The target was an SCP2 domain-containing protein from Alcaligenaceae.

Target sequence: MEPQAMPARDMSGAQLAQRFCSRALSFSRPRLVNMDMLLRFGAHPVLVRIRDGRVASAETPAAPLPSCDVSLQASEQAWSRFWLAVPEAGWHDIFALSKRGELSIQGNLQPLMAHLQFVKDLLAIPREAQA

Starting minibinder sequence: GKKVRKAAEKVLKKIEKLAKQPNVDENAILQELLKFVIKFGDKYDKEYIKELFMKVIKLVGNPELKRFIINLFESFMDDDEEERQ

Structure prediction before any mutation:
């Protein structure tokens, strides 16, 4: 069952960042993934440092424009809909969000594409449990 | 439509130039493909976008980059799939 659309889920960028950071530090895969990824939940940034397939850190950067390999920015609504237990079509995948104009991908696409499933799995860890 | 086809032809020409450089800038190729599908994704002619990606894949020598381009294409063409299981 598609849950009722939750477009009015009003998580702030800070709340979205907190949810992601709290879950990311336990994320790992047996893959040699090394990259720095900047996520922006609305205006709220989180710099994710990935080393040897493990999230070594996930935190709000001290600098407003931190160094990173690739960045992914979307509105609070887009992330909230992406993190529903069963997201609607078009809101379920970062490239679907990009196609809708809801998510911007900038920087070096090569590490993103090289480890695409890793990144998709990582970005989905805040997703709600199925009802 | 005709505007999407003209834009796709321009993107292909840009990518052909990039692919023929002595030191191929593979990130620039991925960025051009991504920009195109983002701009025209909701209005795209699926077969024309497929043709563009297939032509780009033929221009690229690196097998890993071919895989990245295929992954990008499939993600955009399959973005409304509840059936990805």
């Amino acid at each position: 069952m598609e849950p009722q659309a939750m477009p009015a889920r009003d998580m702030s960028g800070a709340q979205l960042a907190q949810r992601f950071c709290s879950r990311a530090l336990s994320f790992s895969r047996p893959r040699l993934v090394n990259m720095d990824m900047l996520l922006r939940f609305g205006a709220h940034p989180v710099l994710v440092r990935i080393r040897d397939g493990r999230v070594a850190s996930a935190e709000t950067p001290a600098a407003p424009l931190p160094s990173c390999d690739v960045s992914l920015q979307a509105s609070e609504q887009a992330w909230s809909r992406f993190w529903l237990a069963v997201p609607e079509a078009g809101w379920h995948d970062i490239f679907a969000l990009s196609k809708r104009g809801e998510l911007s991908i900038q920087g070096n696409l090569q590490p993103l594409m090289a480890h695409l499933q890793f990144v998709k799995d990582l970005l989905a860890i805040p997703r709600e449990a199925q009802a | 439509g005709k505007k999407v086809r003209k834009a796709a032809e321009k993107v292909l020409k840009k990518i052909e130039k990039l692919a023929k450089q002595p030191n191929v800038d593979e990130n620039a190729i991925l960025q051009e493909l991504l920009k195109f599908v983002i701009k025209f994704g909701d209005k795209y002619d699926k077969e024309y976008i497929k043709e563009l990606f297939m032509k780009v894949i033929k221009l690229v020598g690196n097998p890993e980059l071919k895989r990245f381009i295929i992954n990008l294409f499939e993600s955009f063409m399959d973005d409304d799939e509840e059936e990805r299981q």

All structures and effects on binding described here were computed, so they are plausible estimates rather than measurements.

The first step changed the binder's glutamate 26 to lysine and isoleucine 38 to valine, both in helix 2. Glu26 had grazed the target's Gln110, and Ile38 had rested against the target's Ser98. The pair was strongly favored by the calculation and became the baseline. Lys26 now lay against Gln110, while the smaller Val38 kept the contact with Ser98. Better packing at 26 or an easier fit at 38 could have been responsible, but the two were not separated.

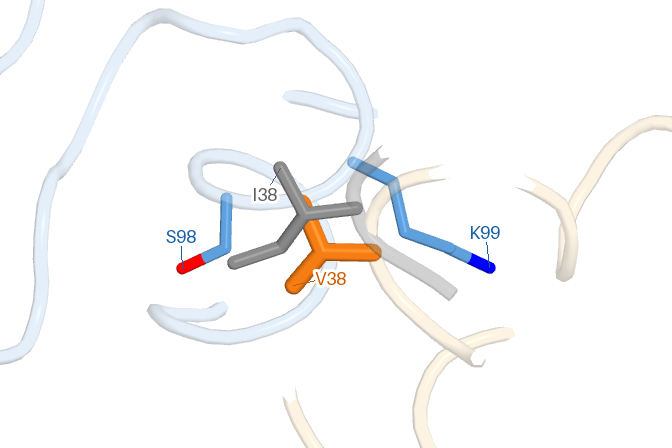
Isoleucine 38 to valine near the target's Ser98 and Lys99, with the old side chain in gray, the new one in orange and target residues in blue. Dashes in these pictures mark polar contacts in a single prediction; the text counts only contacts that most of the models share.

The next step replaced lysine 26, which leaned on the target's Gln110, with methionine. The modelled interaction was essentially unchanged, and lysine stayed. Met26 also reached Gln110. Elsewhere, the binder's Phe76 gained contact with the target's Phe95, while its Leu34 and Leu72 lost the target's Ile105 and Met113, respectively. A long, flexible side chain apparently served here with or without a positive charge.

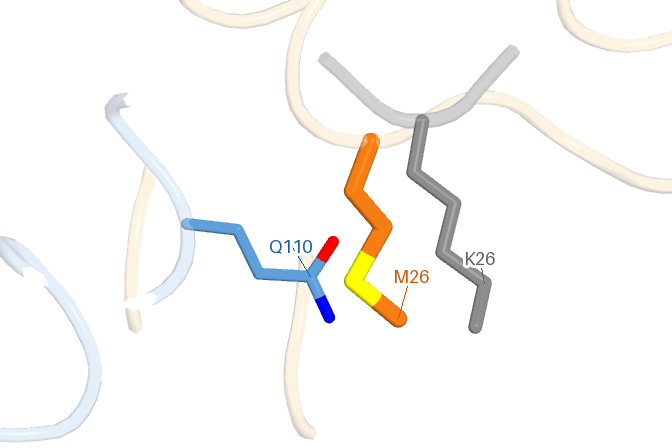
Lysine 26 to methionine beside the target's Gln110.

Leucine 30 to tyrosine altered a helix 2 residue nestled against the target's Leu109, Gln110 and Met113. This variant was predicted to bind much worse and was dropped. It could not be placed reliably on the target, so its contacts were unknown. A rigid ring with a polar hydroxyl may have been too bulky for the largely nonpolar space that leucine filled.

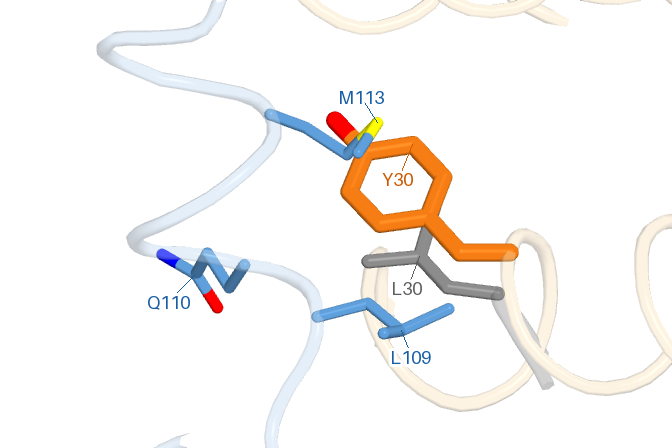
Leucine 30 to tyrosine among the target's Leu109, Gln110 and Met113.

In helix 4, asparagine 71 to phenylalanine was combined with aspartate 80 to asparagine. Asn71 had made a hydrogen bond to the backbone of the target's Met113, and Asp80 a salt bridge with the target's Lys99. The calculation strongly disfavored the pair, and the baseline stood. Phe71 only brushed Met113, and Asn80 had no lasting contact. A phenyl ring cannot supply that hydrogen bond, nor a neutral amide a salt bridge, so either loss could have mattered.

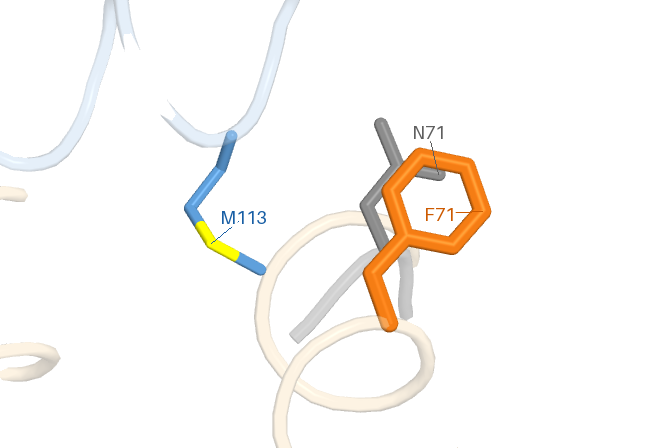
Asparagine 71 to phenylalanine next to the target's Met113.

Valine 37 to leucine concerned a helix 2 residue in only faint contact with the target's Lys99. The replacement was predicted to stabilize the complex and was carried forward. Leu37 was just as marginally in touch with Lys99, so the contacts did not explain the gain. Leucine generally suits a helix better than valine does, and it may have steadied the binder itself.

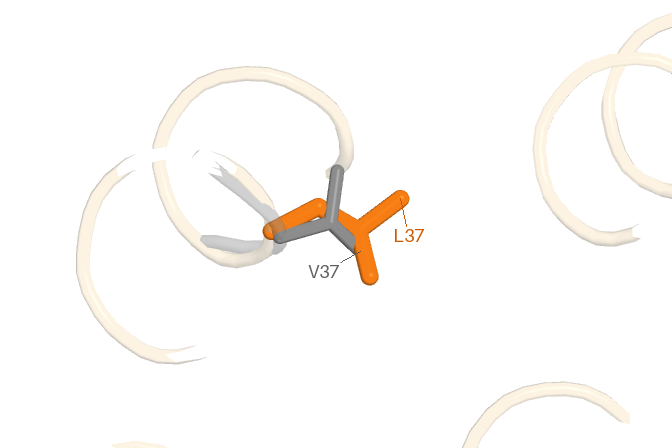
Valine 37 to leucine, with no target residue near enough to be drawn.

Near the end of helix 4, glutamate 82 to valine changed a residue that skimmed Ala89 in a target loop. The calculation was indifferent, and glutamate was retained. Val82 made no persistent contact with the target, which suggested that this peripheral position contributed little in that baseline.

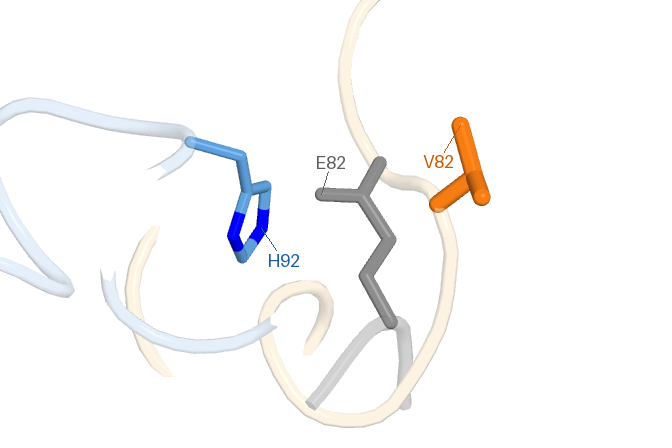
Glutamate 82 to valine near the target's His92.

The following step took phenylalanine 76 to methionine. The ring, on helix 4, had lain against the target's Phe95 and Lys99. The modelled interaction got weaker, so Phe76 was kept. The binder adopted a different pose, in which Met76 met the target's Ala114 instead. A flat aromatic side chain, able to pack with both another ring and the hydrocarbon stem of a lysine, probably helped fix the original orientation.

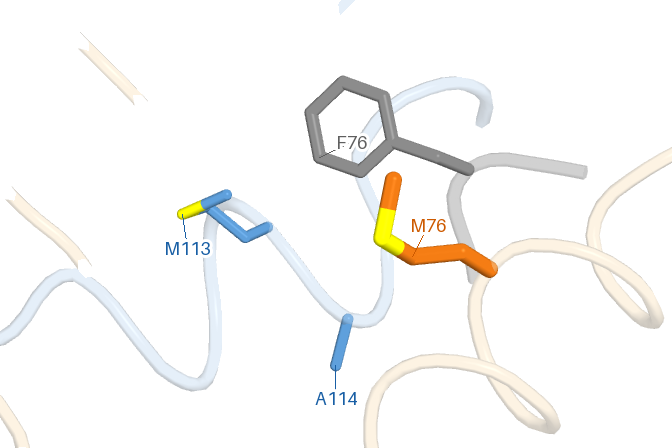
Phenylalanine 76 to methionine near the target's Met113 and Ala114, with the old binder laid onto the new pose.

Asparagine 27 to tyrosine came together with glutamate 83 to valine. Asn27, in helix 2, had hydrogen-bonded to the backbone of the target's Gly107 and Leu109 and touched Asn108, whereas Glu83 had no regular partner. The pair was predicted to destabilize the complex severely and was set aside. No trustworthy arrangement of the two chains emerged. Losing a small amide that could both donate and accept backbone hydrogen bonds seemed the likelier cause, although it was not tested alone.

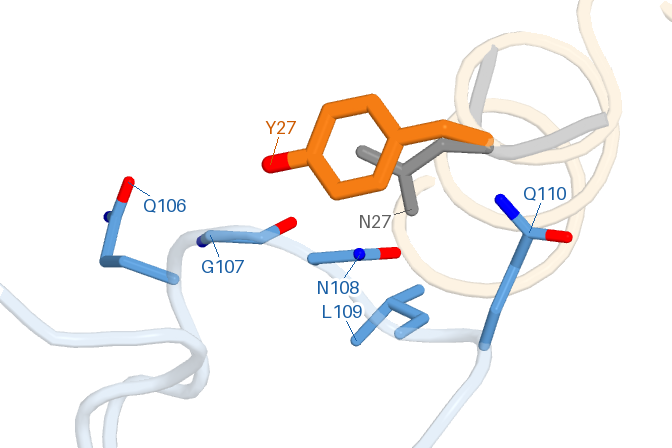
Asparagine 27 to tyrosine by the target's Gly107, Asn108 and Leu109, with the variant laid onto the earlier pose.

Leucine 34 to phenylalanine and aspartate 79 to histidine made up the next step. Leu34, in helix 2, had sat against the target's Ile105 and Leu109. Asp79, in helix 4, had touched the target's Ala96 and formed a salt bridge with Lys99. The variant was predicted to bind better and became the baseline. Phe34 kept the leucine's partners and added Phe95, while His79 gave up the salt bridge and lay against Asp93. The larger ring plausibly filled the hydrophobic patch more completely, and histidine may have suited an acidic neighbor, but neither could be credited separately.

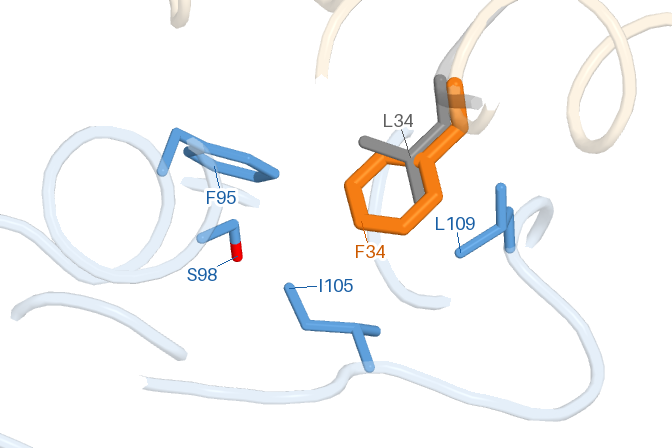
Leucine 34 to phenylalanine among the target's Phe95, Ser98, Ile105 and Leu109.

Lysine 26 to leucine was then paired with glutamate 83 to tyrosine. Lys26 had rested on the target's Gln110, and Glu83 had lightly touched the target's loop at Ala89, Gly90 and His92. The modelled interaction became far weaker, and neither was adopted. Leu26 still met Gln110, while Tyr83 found no stable partner. These small changes in contact did not account for so large an effect. Since methionine had been tolerated at 26, losing the lysine's charge was unlikely to be the whole reason.

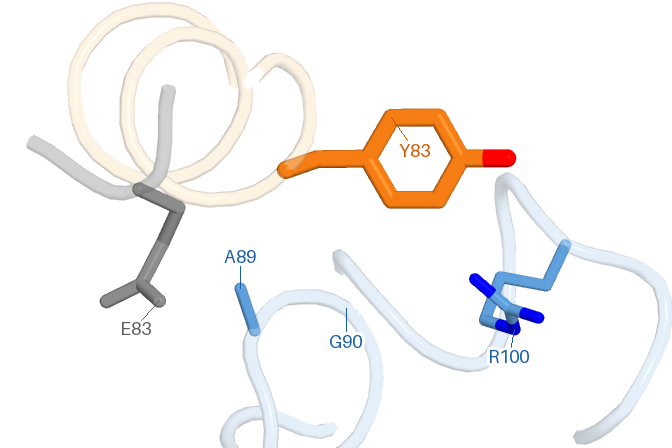
Glutamate 83 to tyrosine near the target's Ala89, Gly90 and Arg100, with the old binder laid onto the new pose.

Another step changed leucine 72 to isoleucine and serine 75 to tyrosine, a turn apart on helix 4. Leu72 had contacted the target's Met113, and Ser75 the target's Phe95. The combination was heavily disfavored by the calculation and was discarded. The binder's position became too uncertain to assign contacts. Tyrosine may have overcrowded a space suited to serine, or isoleucine's branching close to the backbone may have disturbed the packing.

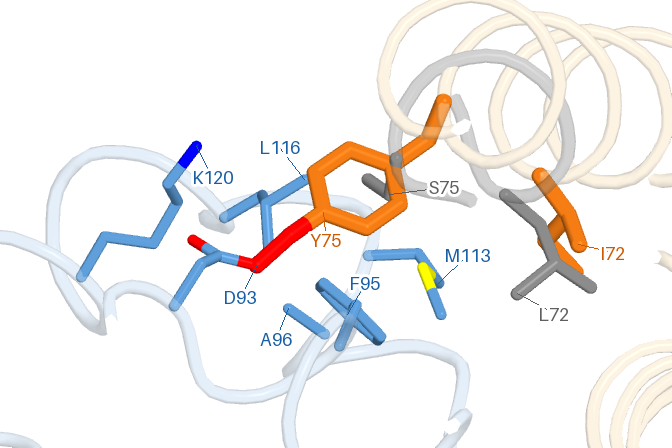
Serine 75 to tyrosine and leucine 72 to isoleucine, with target residues including Phe95, Met113, Leu116 and Lys120.

On the same helix, asparagine 71 to serine accompanied phenylalanine 76 to aspartate. Asn71 had been hydrogen-bonded to the target's Met113 backbone, and Phe76 had leaned on the target's Phe95 and Lys99. Predicted binding was much worse, leaving the baseline in place. Again there was no dependable model of the complex. Serine may have been too short to reach the backbone, and aspartate put a charge where a ring had covered nonpolar surface. The result agreed with the earlier sign that position 76 preferred its aromatic side chain.

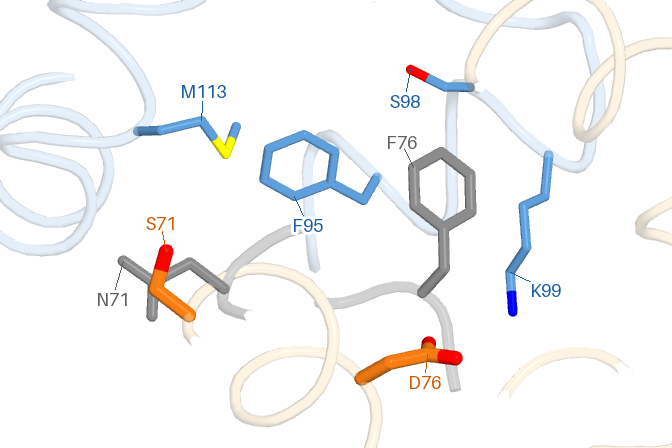
Phenylalanine 76 to aspartate and asparagine 71 to serine near the target's Phe95, Ser98, Lys99 and Met113, with the variant laid onto the earlier pose.

Glutamate 47 to lysine, in helix 3, was tried with leucine 72 to methionine. Glu47 had no consistent contact with the target, and Leu72 lay against the target's Met113. The complex was predicted to be about as stable as before, and the pair was not taken up. Lys47 also lacked a partner, Met72 preserved the Met113 contact, and the binder's His79 picked up the target's Ala96. Methionine appeared to be an adequate hydrophobic stand-in at 72.

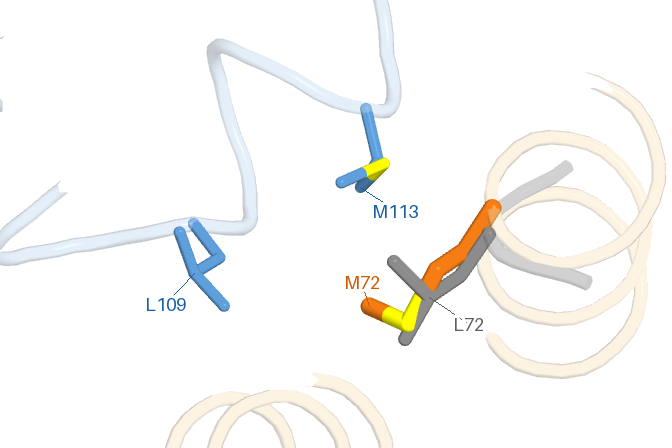
Leucine 72 to methionine beside the target's Leu109 and Met113.

Leucine 72 to methionine was also combined with phenylalanine 68 to leucine. Phe68, on helix 4, had covered the target's Gln110, Met113 and Ala114, and Leu72 had touched Met113. The modelled interaction got stronger, and both replacements entered the baseline. Each new residue kept its predecessor's partners. In addition, the binder's Phe34 reached Met113, and Ser75 gained contact with the target's Leu116 and a hydrogen bond to Lys120, although Phe76 lost Lys99. A smaller side chain at 68 may have let the helix settle more closely, possibly helped by the flexible methionine; Leu68 was not tested alone.

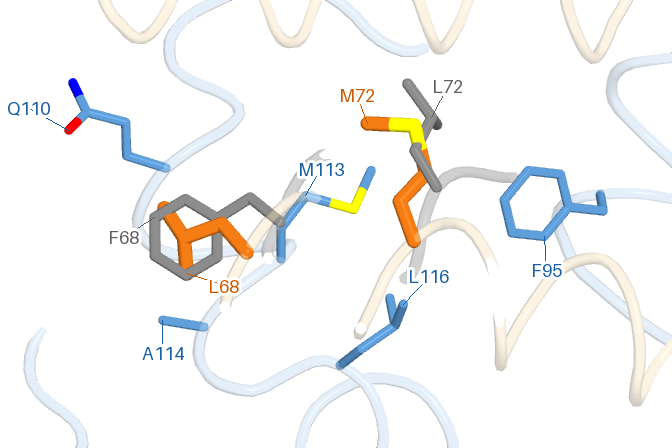
Phenylalanine 68 to leucine and leucine 72 to methionine, with the target's Phe95, Gln110, Met113, Ala114 and Leu116.

Valine 38 to tryptophan was joined with asparagine 71 to phenylalanine. Val38 had sat against the target's Ser98, and Asn71 had held its hydrogen bond to the Met113 backbone. The pair was predicted to destabilize the complex greatly and was not kept. Trp38 still touched Ser98, but Phe71 made only glancing contact with Met113. The binder's Phe34 lost Met113 and Ser75 lost Leu116 and Lys120, while Phe76 regained Lys99. Tryptophan's bulk may have shifted the binder, and the missing hydrogen bond was again a suspect, since every variant lacking Asn71 had fared badly in the calculation.

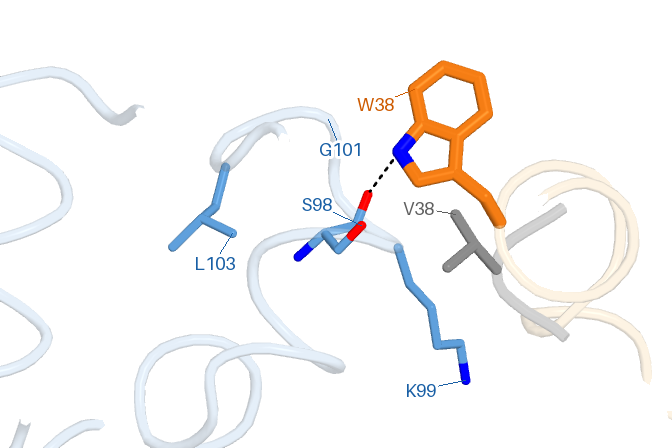
Valine 38 to tryptophan near the target's Ser98, Lys99, Gly101 and Leu103.

Methionine 54 to aspartate was tested alongside glutamate 82 to valine. Met54, in helix 3, had no sustained target contact, while Glu82 now rested on the target's His92, close to the like-charged Asp93. The calculation disfavored the pair, and the baseline was unchanged. Neither new residue engaged the target steadily. The binder's Glu83 lost His92 and its salt bridge with Lys99, Ser75 lost Leu116, and Phe76 regained Lys99. Val82 had been neutral earlier, so Asp54 may have unsettled the binder's fold, though Glu82 could also have become more useful in this baseline.

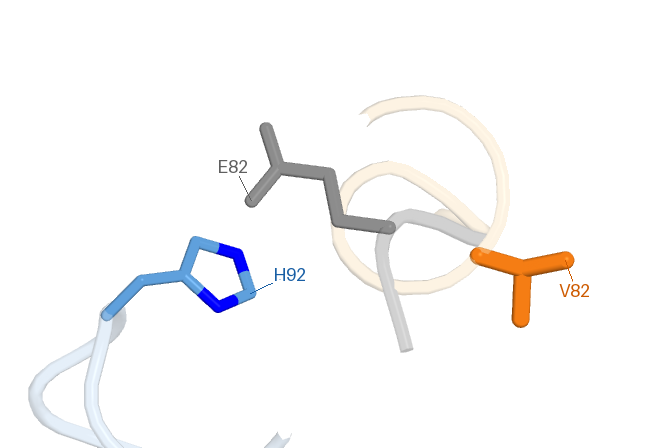
Glutamate 82 to valine beside the target's His92.

The best design overall was the baseline reached with the replacements at 68 and 72. It carried Lys26, Phe34, Leu37, Val38, Leu68, Met72 and His79, had a confidently modelled interface, and was predicted to bind far better than the starting design.

Final sequence: GKKVRKAAEKVLKKIEKLAKQPNVDKNAILQELFKFLVKFGDKYDKEYIKELFMKVIKLVGNPELKRLIINMFESFMDHDEEERQ

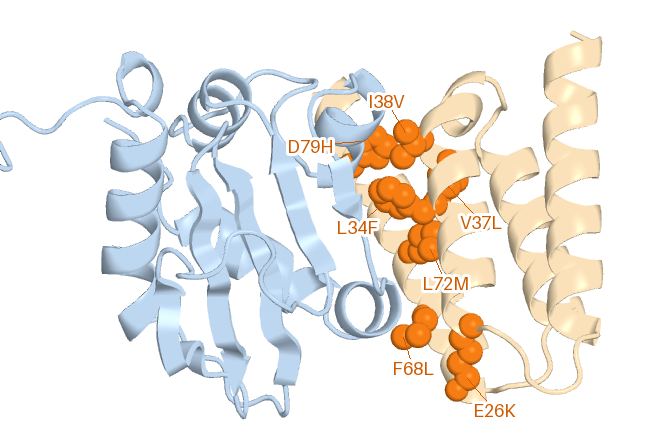
The final complex, with the target in pale blue, the binder in pale orange and the side chains that differ from the start as orange spheres.

For this target, the predictions favored hydrophobic side chains from helices 2 and 4 covering the target's Phe95, Ile105, Leu109 and Met113. On the binder, that meant rings at 34 and 76, leucine at 30, 37 and 68, and methionine or leucine at 72. Modest size appeared to suit Val38 against the target's Ser98 and Ser75 near its Phe95, Leu116 and Lys120, while position 26 accepted lysine or methionine against Gln110.

The favored designs also kept binder amides on the target's backbone: Asn27 at Gly107 and Leu109, Gln31 at Gly107, and Asn71 at Met113. At the polar edge of the final model, the binder's Asp42 and Glu83 formed salt bridges with the target's Lys99, and His79 hydrogen-bonded to Lys99 and His92. The predictions argued against tyrosine at 30 and against giving up the ring at 76. On the less direct evidence of paired replacements, they also discouraged bulky aromatics at 27, 38, 71 and 75, and the loss of Asn71 or Glu83.